A glutamate on a helix of YifE, a UPF0438 protein from Gallaecimonas, sits between the heavy and light chains of the antibody Fv studied here. All structures and changes in binding are computational predictions, and none has been checked by measurement.

The target sequence, possibly a single domain, is: MQTSFVSSKRFFDQKHFPHGFARSGDFTRSEANLLEAHGQSLQALASGLLSPATAEEHQFLETCQGTRQPASALEKVWAKYQRILDNRKRVLTLCDDWASLRNAKARYDEPDDSSED

The starting Fv, numbered sequentially along each chain, is: VH: EVQLQESGPSLVKPSQTLSLTCSVTGDSRKSGLWSWIRKFPGNKLEYMGYIYGNGATLYHPSLKSRISITRDTSKNQYYLQLNSVTTEDTATYYCASNGMKVWGAGTTVTVSS VL: DIVLTQSPATLSVTPGDSVSLSCRASQSVGNNLHWYQQKSHESPRLLIKYASTLLSGIPSRFSGSGSGTDFTLSINSVETEDFGMYFCQQAESSPYTFGGGTKLEIK

Predicted starting complex, target first:
Amino acid sequence: MQTSFVSSKRFFDQKHFPHGFARSGDFTRSEANLLEAHGQSLQALASGLLSPATAEEHQFLETCQGTRQPASALEKVWAKYQRILDNRKRVLTLCDDWASLRNAKARYDEPDDSSED
Amino acid sequence: EVQLQESGPSLVKPSQTLSLTCSVTGDSRKSGLWSWIRKFPGNKLEYMGYIYGNGATLYHPSLKSRISITRDTSKNQYYLQLNSVTTEDTATYYCASNGMKVWGAGTTVTVSS
Amino acid sequence: DIVLTQSPATLSVTPGDSVSLSCRASQSVGNNLHWYQQKSHESPRLLIKYASTLLSGIPSRFSGSGSGTDFTLSINSVETEDFGMYFCQQAESSPYTFGGGTKLEIK
Repeated sequence: MQTSFVSSKRFFDQKHFPHGFARSGDFTRSEANLLEAHGQSLQALASGLLSPATAEEHQFLETCQGTRQPASALEKVWAKYQRILDNRKRVLTLCDDWASLRNAKARYDEPDDSSED
Repeated sequence: EVQLQESGPSLVKPSQTLSLTCSVTGDSRKSGLWSWIRKFPGNKLEYMGYIYGNGATLYHPSLKSRISITRDTSKNQYYLQLNSVTTEDTATYYCASNGMKVWGAGTTVTVSS
Repeated sequence: DIVLTQSPATLSVTPGDSVSLSCRASQSVGNNLHWYQQKSHESPRLLIKYASTLLSGIPSRFSGSGSGTDFTLSINSVETEDFGMYFCQQAESSPYTFGGGTKLEIK
């Protein structure tokens, strides 16, 4: 039986979590450990760089694509990580929009109306 | 906005290979699951399988020996191949994507001598 | 394979009536149950994901409830454009399966 979510390196996100996941205040120690141990393979699967080889890896992709709700611990922590990244992106955009709005009559928008992104 | 359109023969003889094309238009460059579904006479739907944007596939177990789903990213097309068809493969075939939110118009295939 | 049983097979109603369509799974699918509408000569349209999440652009008169094995699609005050076939679909385990459908028709 093939082992699922094998990673050759520990996973870090220096851009968004410069002090690591556990010290960010966003993740429990258990969640941070899962991301560090498996995040490389999760990211490679989610981005399409790695093909799924096991049923669990197929299920993870289906969750990423919005056909399944996250159920496993790995699926849940990856979904949580993506939500946090998405929220941080939105905050930065709103700050930029606010500065632009002080100089113009512009309407802000556009939230992505796709439920899968 | 993504749009899907199925194309292929409307009539196929038993024992032949059914080949269908799903043509994708609009902004569809995101990686995703591209699914094939068929609807039999009598309104029975069957999920046939998918291809993920990197080429990985998953097939319905009853079809696994006869089905192949492939893609050509340069043409923005996805293909269904079903070998050794019988009259039981007579159905309307759909491609779908974007979490099953976007479906093609469907193409009806009759398998008959 | 997870079998989805939809009832009733046909539901005849007058516009303005409120209706409930049932979908029962042969084993638990959690909330990985989706609802589709298919009108004559059209492709299926996803209405509800994850038992109760209404898709953008779907009228609020549609709602979904349930978990595990028993699910309900409700339409409050049926409109003439709502007549057609309704299918449930599970995505809990492969192979994904559909119910046999409920036909909503004018009385």

The glutamate, target E62, accepts hydrogen bonds from heavy-chain Y50 and light-chain Y96. Heavy-chain CDR-H2 covers target L45 to P52, while the light chain meets the target loop from G66 to Q69. Each candidate is compared with the parent, the best design so far. Residues without a chain label belong to the target.

## Candidate 1

The binder bearing light-chain Y50T is predicted to outperform the parent by a wide margin. The CDR-L2 tyrosine lies against R68 and Q69 and bonds to the G66 and R68 backbone; threonine contacts only Q69, with a hydrogen bond. The light-chain A91 backbone gains a bond to R68, while light-chain H34 loses its bond to T67. This exchange does not obviously explain so large a gain. The mutation is carried forward.

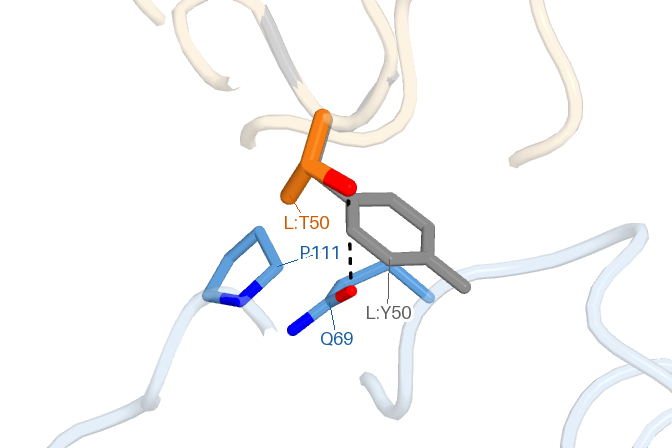
Light-chain Y50T near Q69 and P111, with the old side chain gray, the new one orange and target residues blue. In every panel, a dashed line is a polar contact in that particular model; only those that persist from model to model count as bonds in the text.

## Candidate 2

The heavy-chain G99S and light-chain N32T mutant looks like a long step backward in prediction, with no reliable pose. In the parent, heavy-chain G99 grazes Q65 to T67, and light-chain N32 bonds to the Q69 backbone. Crowding by serine or the shorter reach of threonine could be responsible.

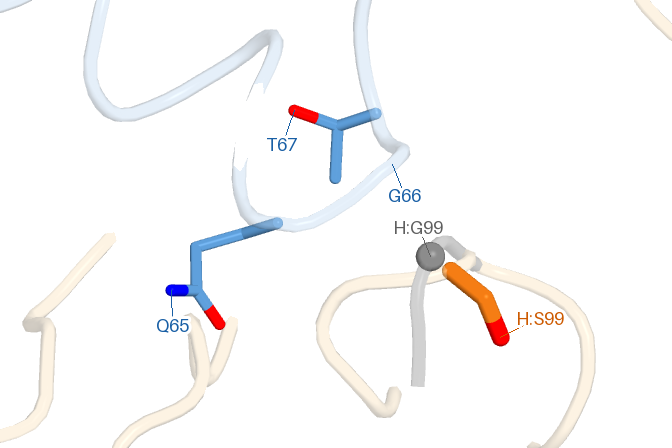
Heavy-chain G99S beside Q65, G66 and T67, laid onto the parent's pose.

## Candidate 3

With heavy-chain Y50S and light-chain T50V/Y96S, predicted affinity sinks far below the parent's, and no convincing complex forms. Both tyrosines that bond to E62 become serines, probably too short to reach it. Valine also removes the hydroxyl that bonds to Q69, so the losses cannot be separated.

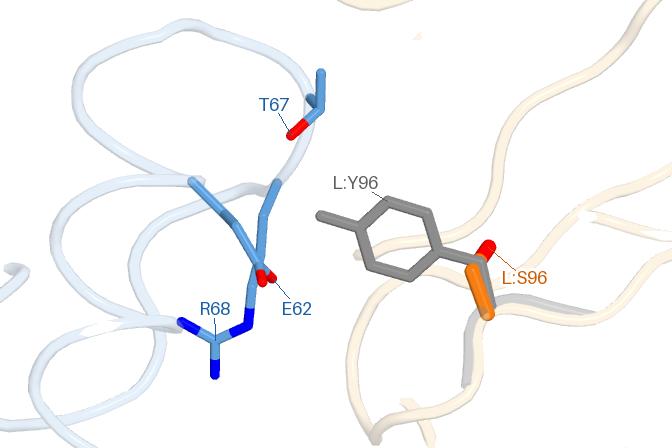
Light-chain Y96S near E62, T67 and R68, laid onto the parent's pose.

## Candidate 4

Heavy-chain L58I sharply decreases computed affinity. The CDR-H2 leucine rests against target H58, whereas the isoleucine variant has no dependable pose. Since the two are isomers, shape is the likely cause: branching next to the backbone may spoil the fit.

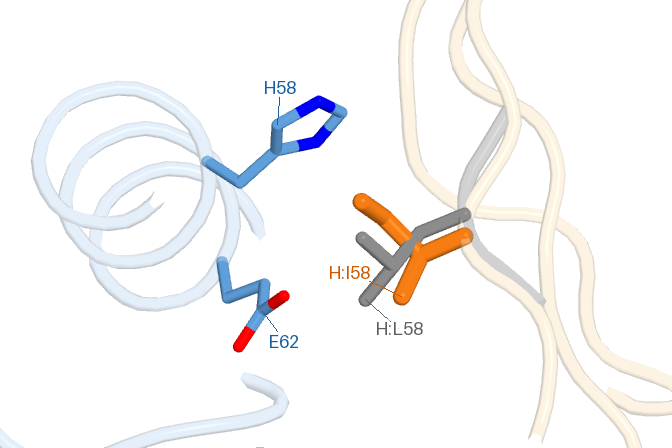
Heavy-chain L58I near target H58 and E62, laid onto the parent's pose.

## Candidate 5

The binder bearing heavy-chain S31D is predicted to underperform the parent. Serine and aspartate alike only brush Q65 from CDR-H1, and elsewhere light-chain T50 loses its bond to Q69. The added negative charge may be unwelcome, but the local contacts offer no explanation.

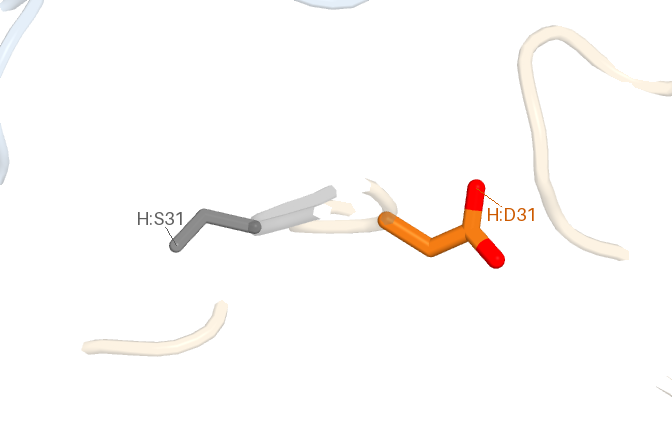
Heavy-chain S31D, with no target residue near enough to be drawn.

## Candidate 6

The heavy-chain A56S and light-chain S93G mutant looks like an improvement in the model. Heavy-chain S56 keeps alanine's contact with P52 and adds a hydrogen bond to S51. Light-chain position 93 still skims Q59, but the neighboring light-chain E92 backbone now bonds to that glutamine, perhaps helped by glycine's flexibility. Either mutation could contribute, and both are carried forward.

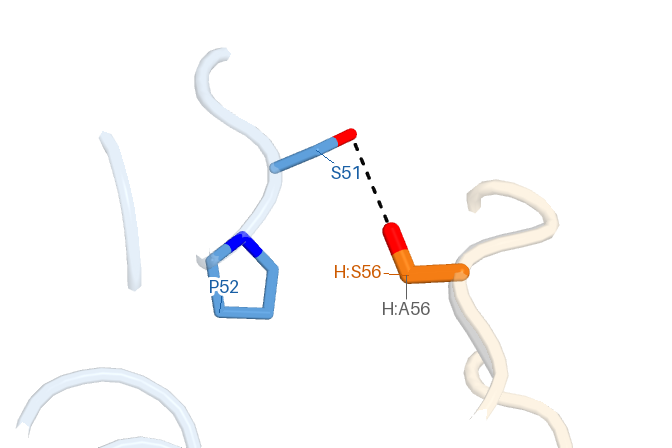
Heavy-chain A56S beside S51 and P52.

## Candidate 7

The heavy-chain G99I/K101N variant's predicted affinity falls far below the parent's, leaving no credible pose. Both mutations lie in CDR-H3, where the lysine has no lasting target contact and the glycine sits beside Q65 to T67. Isoleucine may crowd that stretch, although an indirect role for the lysine remains possible.

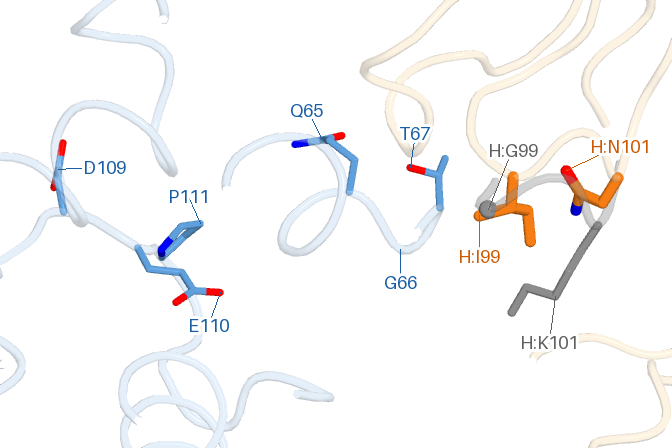
Heavy-chain G99I/K101N with Q65 to T67 and D109 to P111.

## Candidate 8

For heavy-chain Y50N/N54T with light-chain K49I, computed affinity is greatly decreased. Heavy-chain N50 still bonds to E62, but loses the ring's packing and the bond to H58. Heavy-chain T54 gives up asparagine's hold on G48, and light-chain framework position 49 trades a glancing contact with Q69 for packing on Y108.

The pose shifts, taking heavy-chain Y52 from the A46 backbone toward H58 and E62 and costing CDR-H1 contacts with Q65. A bond to E62 is apparently insufficient by itself.

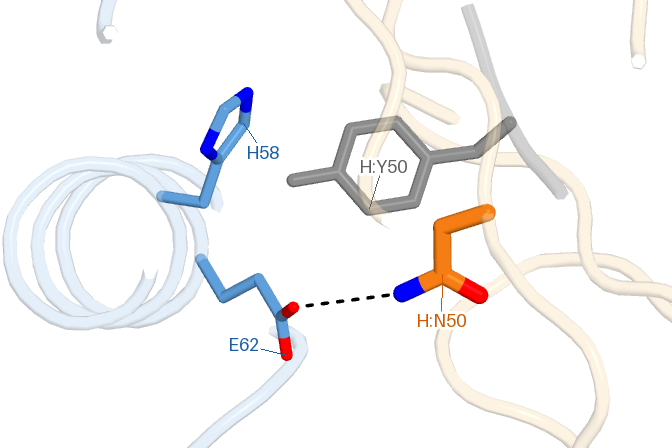
Heavy-chain Y50N near target H58 and E62.

## Candidate 9

The binder bearing heavy-chain G32L/L58Y/G99L is expected to underperform the parent severely, and its placement is uncertain. Leucines replace two glycines near Q65, including heavy-chain G32, whose backbone bonds to it, and a larger ring replaces the leucine against H58. Excess bulk at any of these positions is a plausible cause.

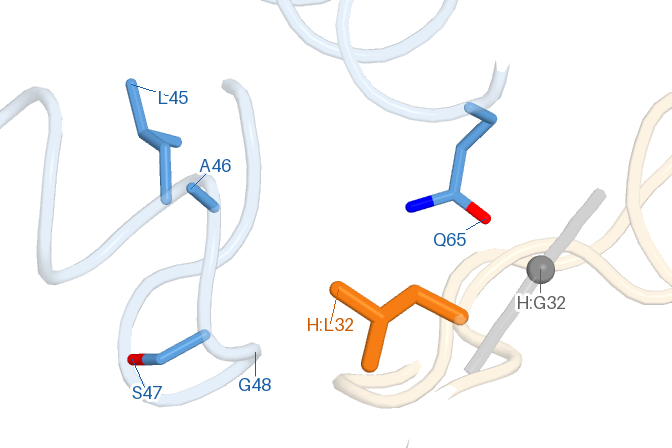
Heavy-chain G32L with L45 to G48 and Q65.

## Candidate 10

The light-chain T50Y mutant, a reversion, looks like a major setback in prediction. Tyrosine again covers R68 and Q69 and bonds to the R68 backbone, and light-chain H34 regains T67. The threonine's bond to Q69 disappears, as does the light-chain E92 bond to Q59. As in candidate 1, threonine is favored in this setting despite touching less of the target.

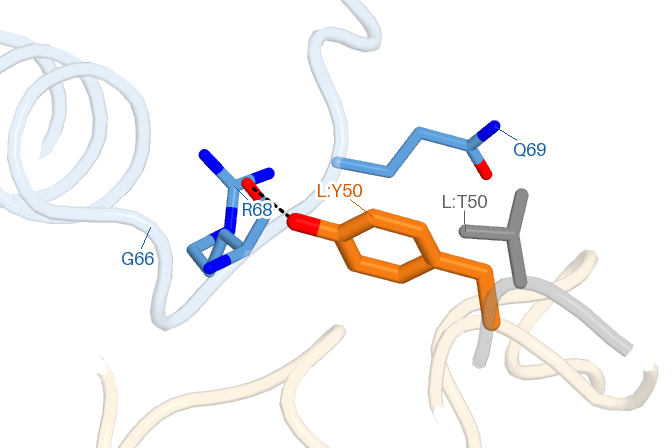
Light-chain T50Y beside G66, R68 and Q69.

## Candidate 11

With heavy-chain G32R and light-chain E92P, modelled affinity drops below the parent's. Arginine retains the backbone bond to Q65, lies against it and reaches S47. The proline backbone bonds to R68, where the glutamate's bonded to Q59. The pose moves, adding heavy-chain backbone bonds to Q65 but removing light-chain Y96 packing on E62. The new contacts seem not to repay the rearrangement.

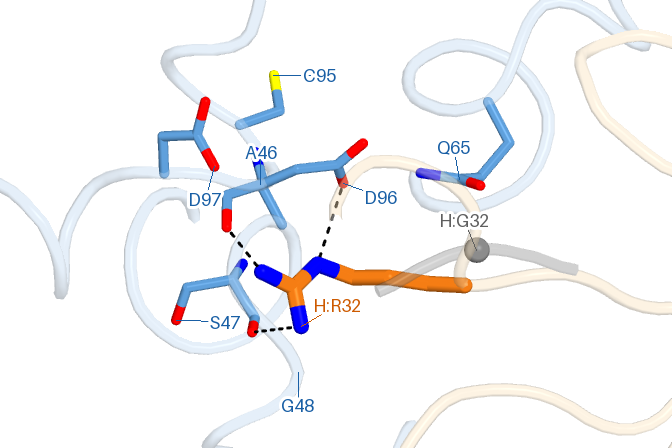
Heavy-chain G32R with A46 to G48, Q65 and C95 to D97.

## Candidate 12

Heavy-chain Y52F leaves computed affinity about level with the parent's. Phenylalanine preserves the packing on G48, L61 and Q65 but cannot bond to the A46 backbone. Backbone bonds from heavy-chain G32 to Q65 and light-chain E92 to Q59 also lapse. The ring appears to matter more than its hydroxyl here, and the parent is retained.

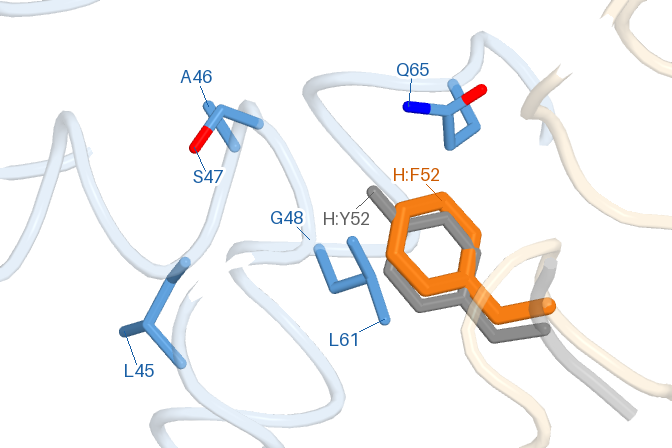
Heavy-chain Y52F among L45 to G48, L61 and Q65.

## Candidate 13

The binder bearing heavy-chain L33S/Y52H is predicted to fall well short of the parent and finds no trustworthy pose. The leucine ordinarily lies across E62, Q65 and T67, and the tyrosine across G48, L61 and Q65. Smaller, more polar replacements probably leave this central surface poorly covered.

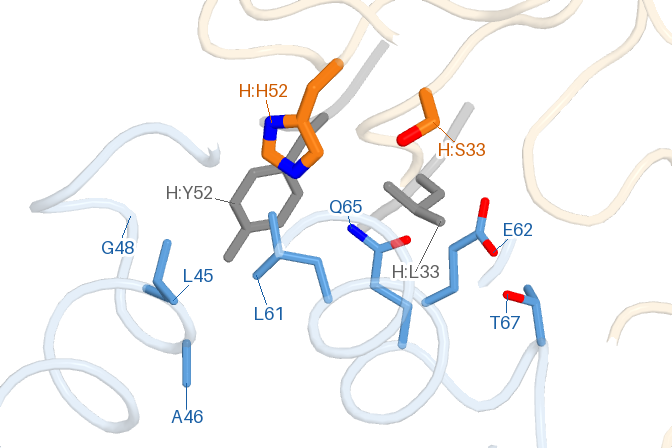
Heavy-chain L33S/Y52H with L45, A46, G48, L61, E62, Q65 and T67.

## Candidate 14

The heavy-chain G53L/N54S and light-chain T50Y mutant looks like a step forward in the model. Heavy-chain L53 packs against G48, where glycine had no stable contact. Heavy-chain S54 exchanges asparagine's bond to the G48 backbone for one to S51. Light-chain Y50 again covers R68 and Q69.

The pose shifts: heavy-chain Y50 gains L61, heavy-chain Y52 gains L45, and the heavy-chain L33 backbone bonds to Q65. Light-chain E92 loses Q59, and light-chain Y96 loses its packing on E62. Because the reversion alone fares badly in candidate 10, the CDR-H2 pair probably supplies the gain or changes which residue suits the light chain. All three mutations are carried forward.

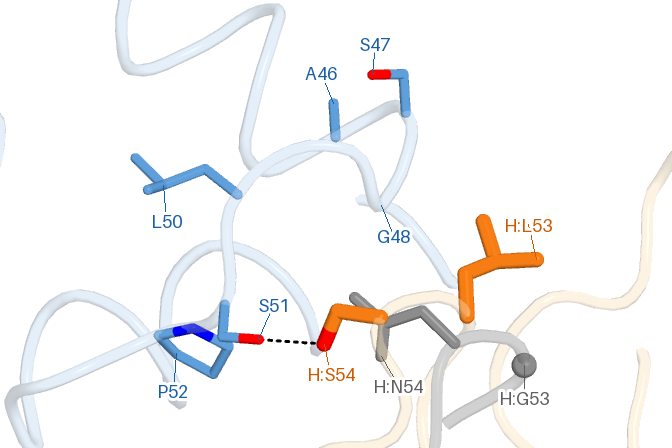
Heavy-chain G53L/N54S beside A46 to G48 and L50 to P52.

## Candidate 15

The heavy-chain S31D/Y52F variant's predicted affinity slips below the new parent's. Aspartate remains marginal to Q65, while phenylalanine loses the packing on L45 and the bonds to the L45 and A46 backbone. Heavy-chain Y50 leaves L61, although light-chain Y96 regains packing on E62. The decline resembles that from the aspartate alone, so it need not reflect the missing hydroxyl.

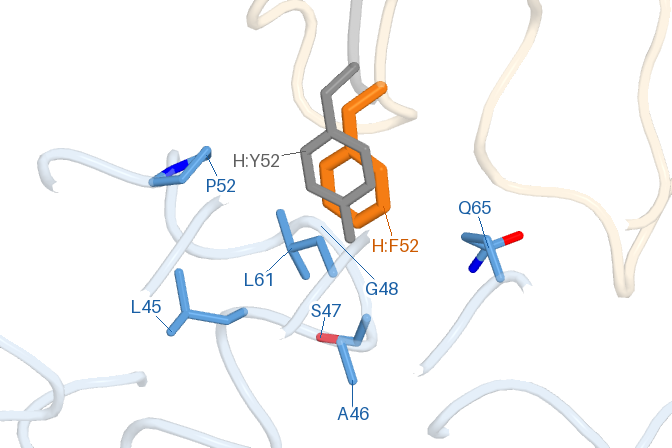
Heavy-chain Y52F with L45 to G48, P52, L61 and Q65.

## Candidate 16

For heavy-chain Y50H with light-chain Y50K, computed affinity decreases steeply, and no pose is well supported. Histidine may be too short to bridge H58 and E62 as tyrosine does, while lysine brings a positive charge close to R68. Neither effect is isolated.

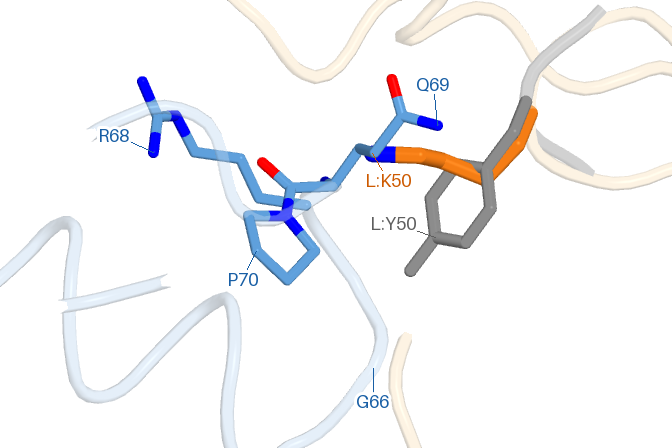
Light-chain Y50K near G66, R68, Q69 and P70, laid onto the parent's pose.

## Candidate 17

The binder bearing heavy-chain S31D/Y52F and light-chain L55M is predicted to trail the parent by far. The heavy-chain contacts change as in candidate 15, while the light chain gains contacts with E62, G66 and R68. The methionine, the only difference from that candidate, seems to deepen the loss. Neither it nor the CDR-L2 leucine it replaces steadily touches the target, so the contacts leave this unexplained.

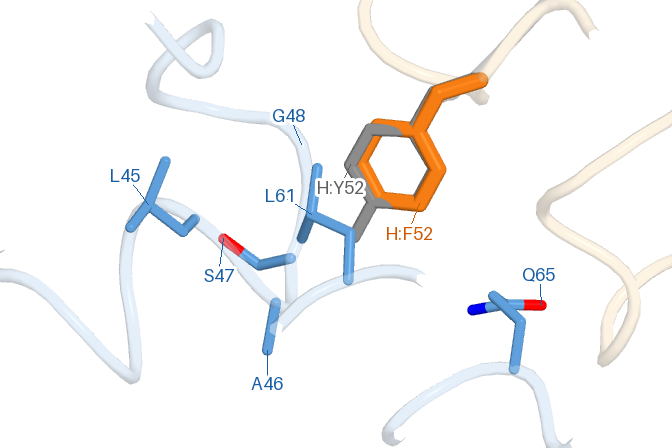
Heavy-chain Y52F with L45 to G48, L61 and Q65.

## What the target favors

The best design is candidate 14, which differs from the start by heavy-chain G53L/N54S/A56S and light-chain S93G. It is predicted to bind far better than the start, with moderate confidence in the modelled interface.

Its sequence is: VH: EVQLQESGPSLVKPSQTLSLTCSVTGDSRKSGLWSWIRKFPGNKLEYMGYIYLSGSTLYHPSLKSRISITRDTSKNQYYLQLNSVTTEDTATYYCASNGMKVWGAGTTVTVSS VL: DIVLTQSPATLSVTPGDSVSLSCRASQSVGNNLHWYQQKSHESPRLLIKYASTLLSGIPSRFSGSGSGTDFTLSINSVETEDFGMYFCQQAEGSPYTFGGGTKLEIK

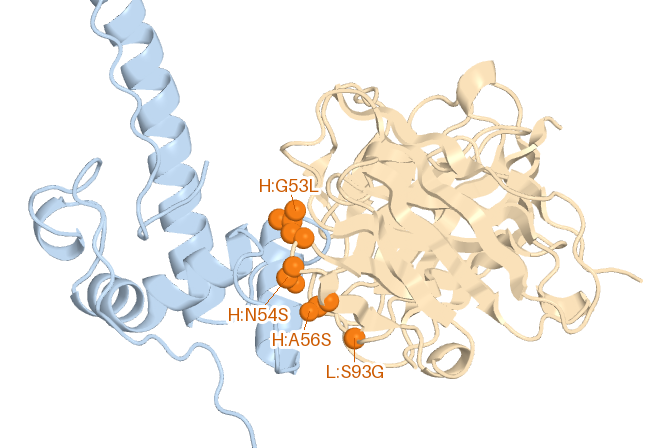
The final complex, with the target pale blue, the binder pale orange and side chains that differ from the start as orange spheres.

The predictions favor tyrosines at heavy-chain 50 and light-chain 96 to bond with E62, and heavy-chain L33 and a six-membered ring at heavy-chain 52 to cover the helix around Q65. Target H58 is better matched by leucine than isoleucine at heavy-chain 58. The G48 to P52 loop suits leucine at heavy-chain 53 and small hydroxyl side chains at heavy-chain 54 and 56, which both reach S51.

Along G66 to Q69, the models favor polar light-chain residues that bond to the target backbone. Light-chain 50 depends on context: threonine wins with the earlier CDR-H2, while tyrosine accompanies the final one.

The predictions discourage aspartate at heavy-chain 31. On evidence from combined mutations only, they also argue against shrinking the central tyrosines or heavy-chain L33, and against adding side chains to heavy-chain G32 and G99, whose backbones meet Q65.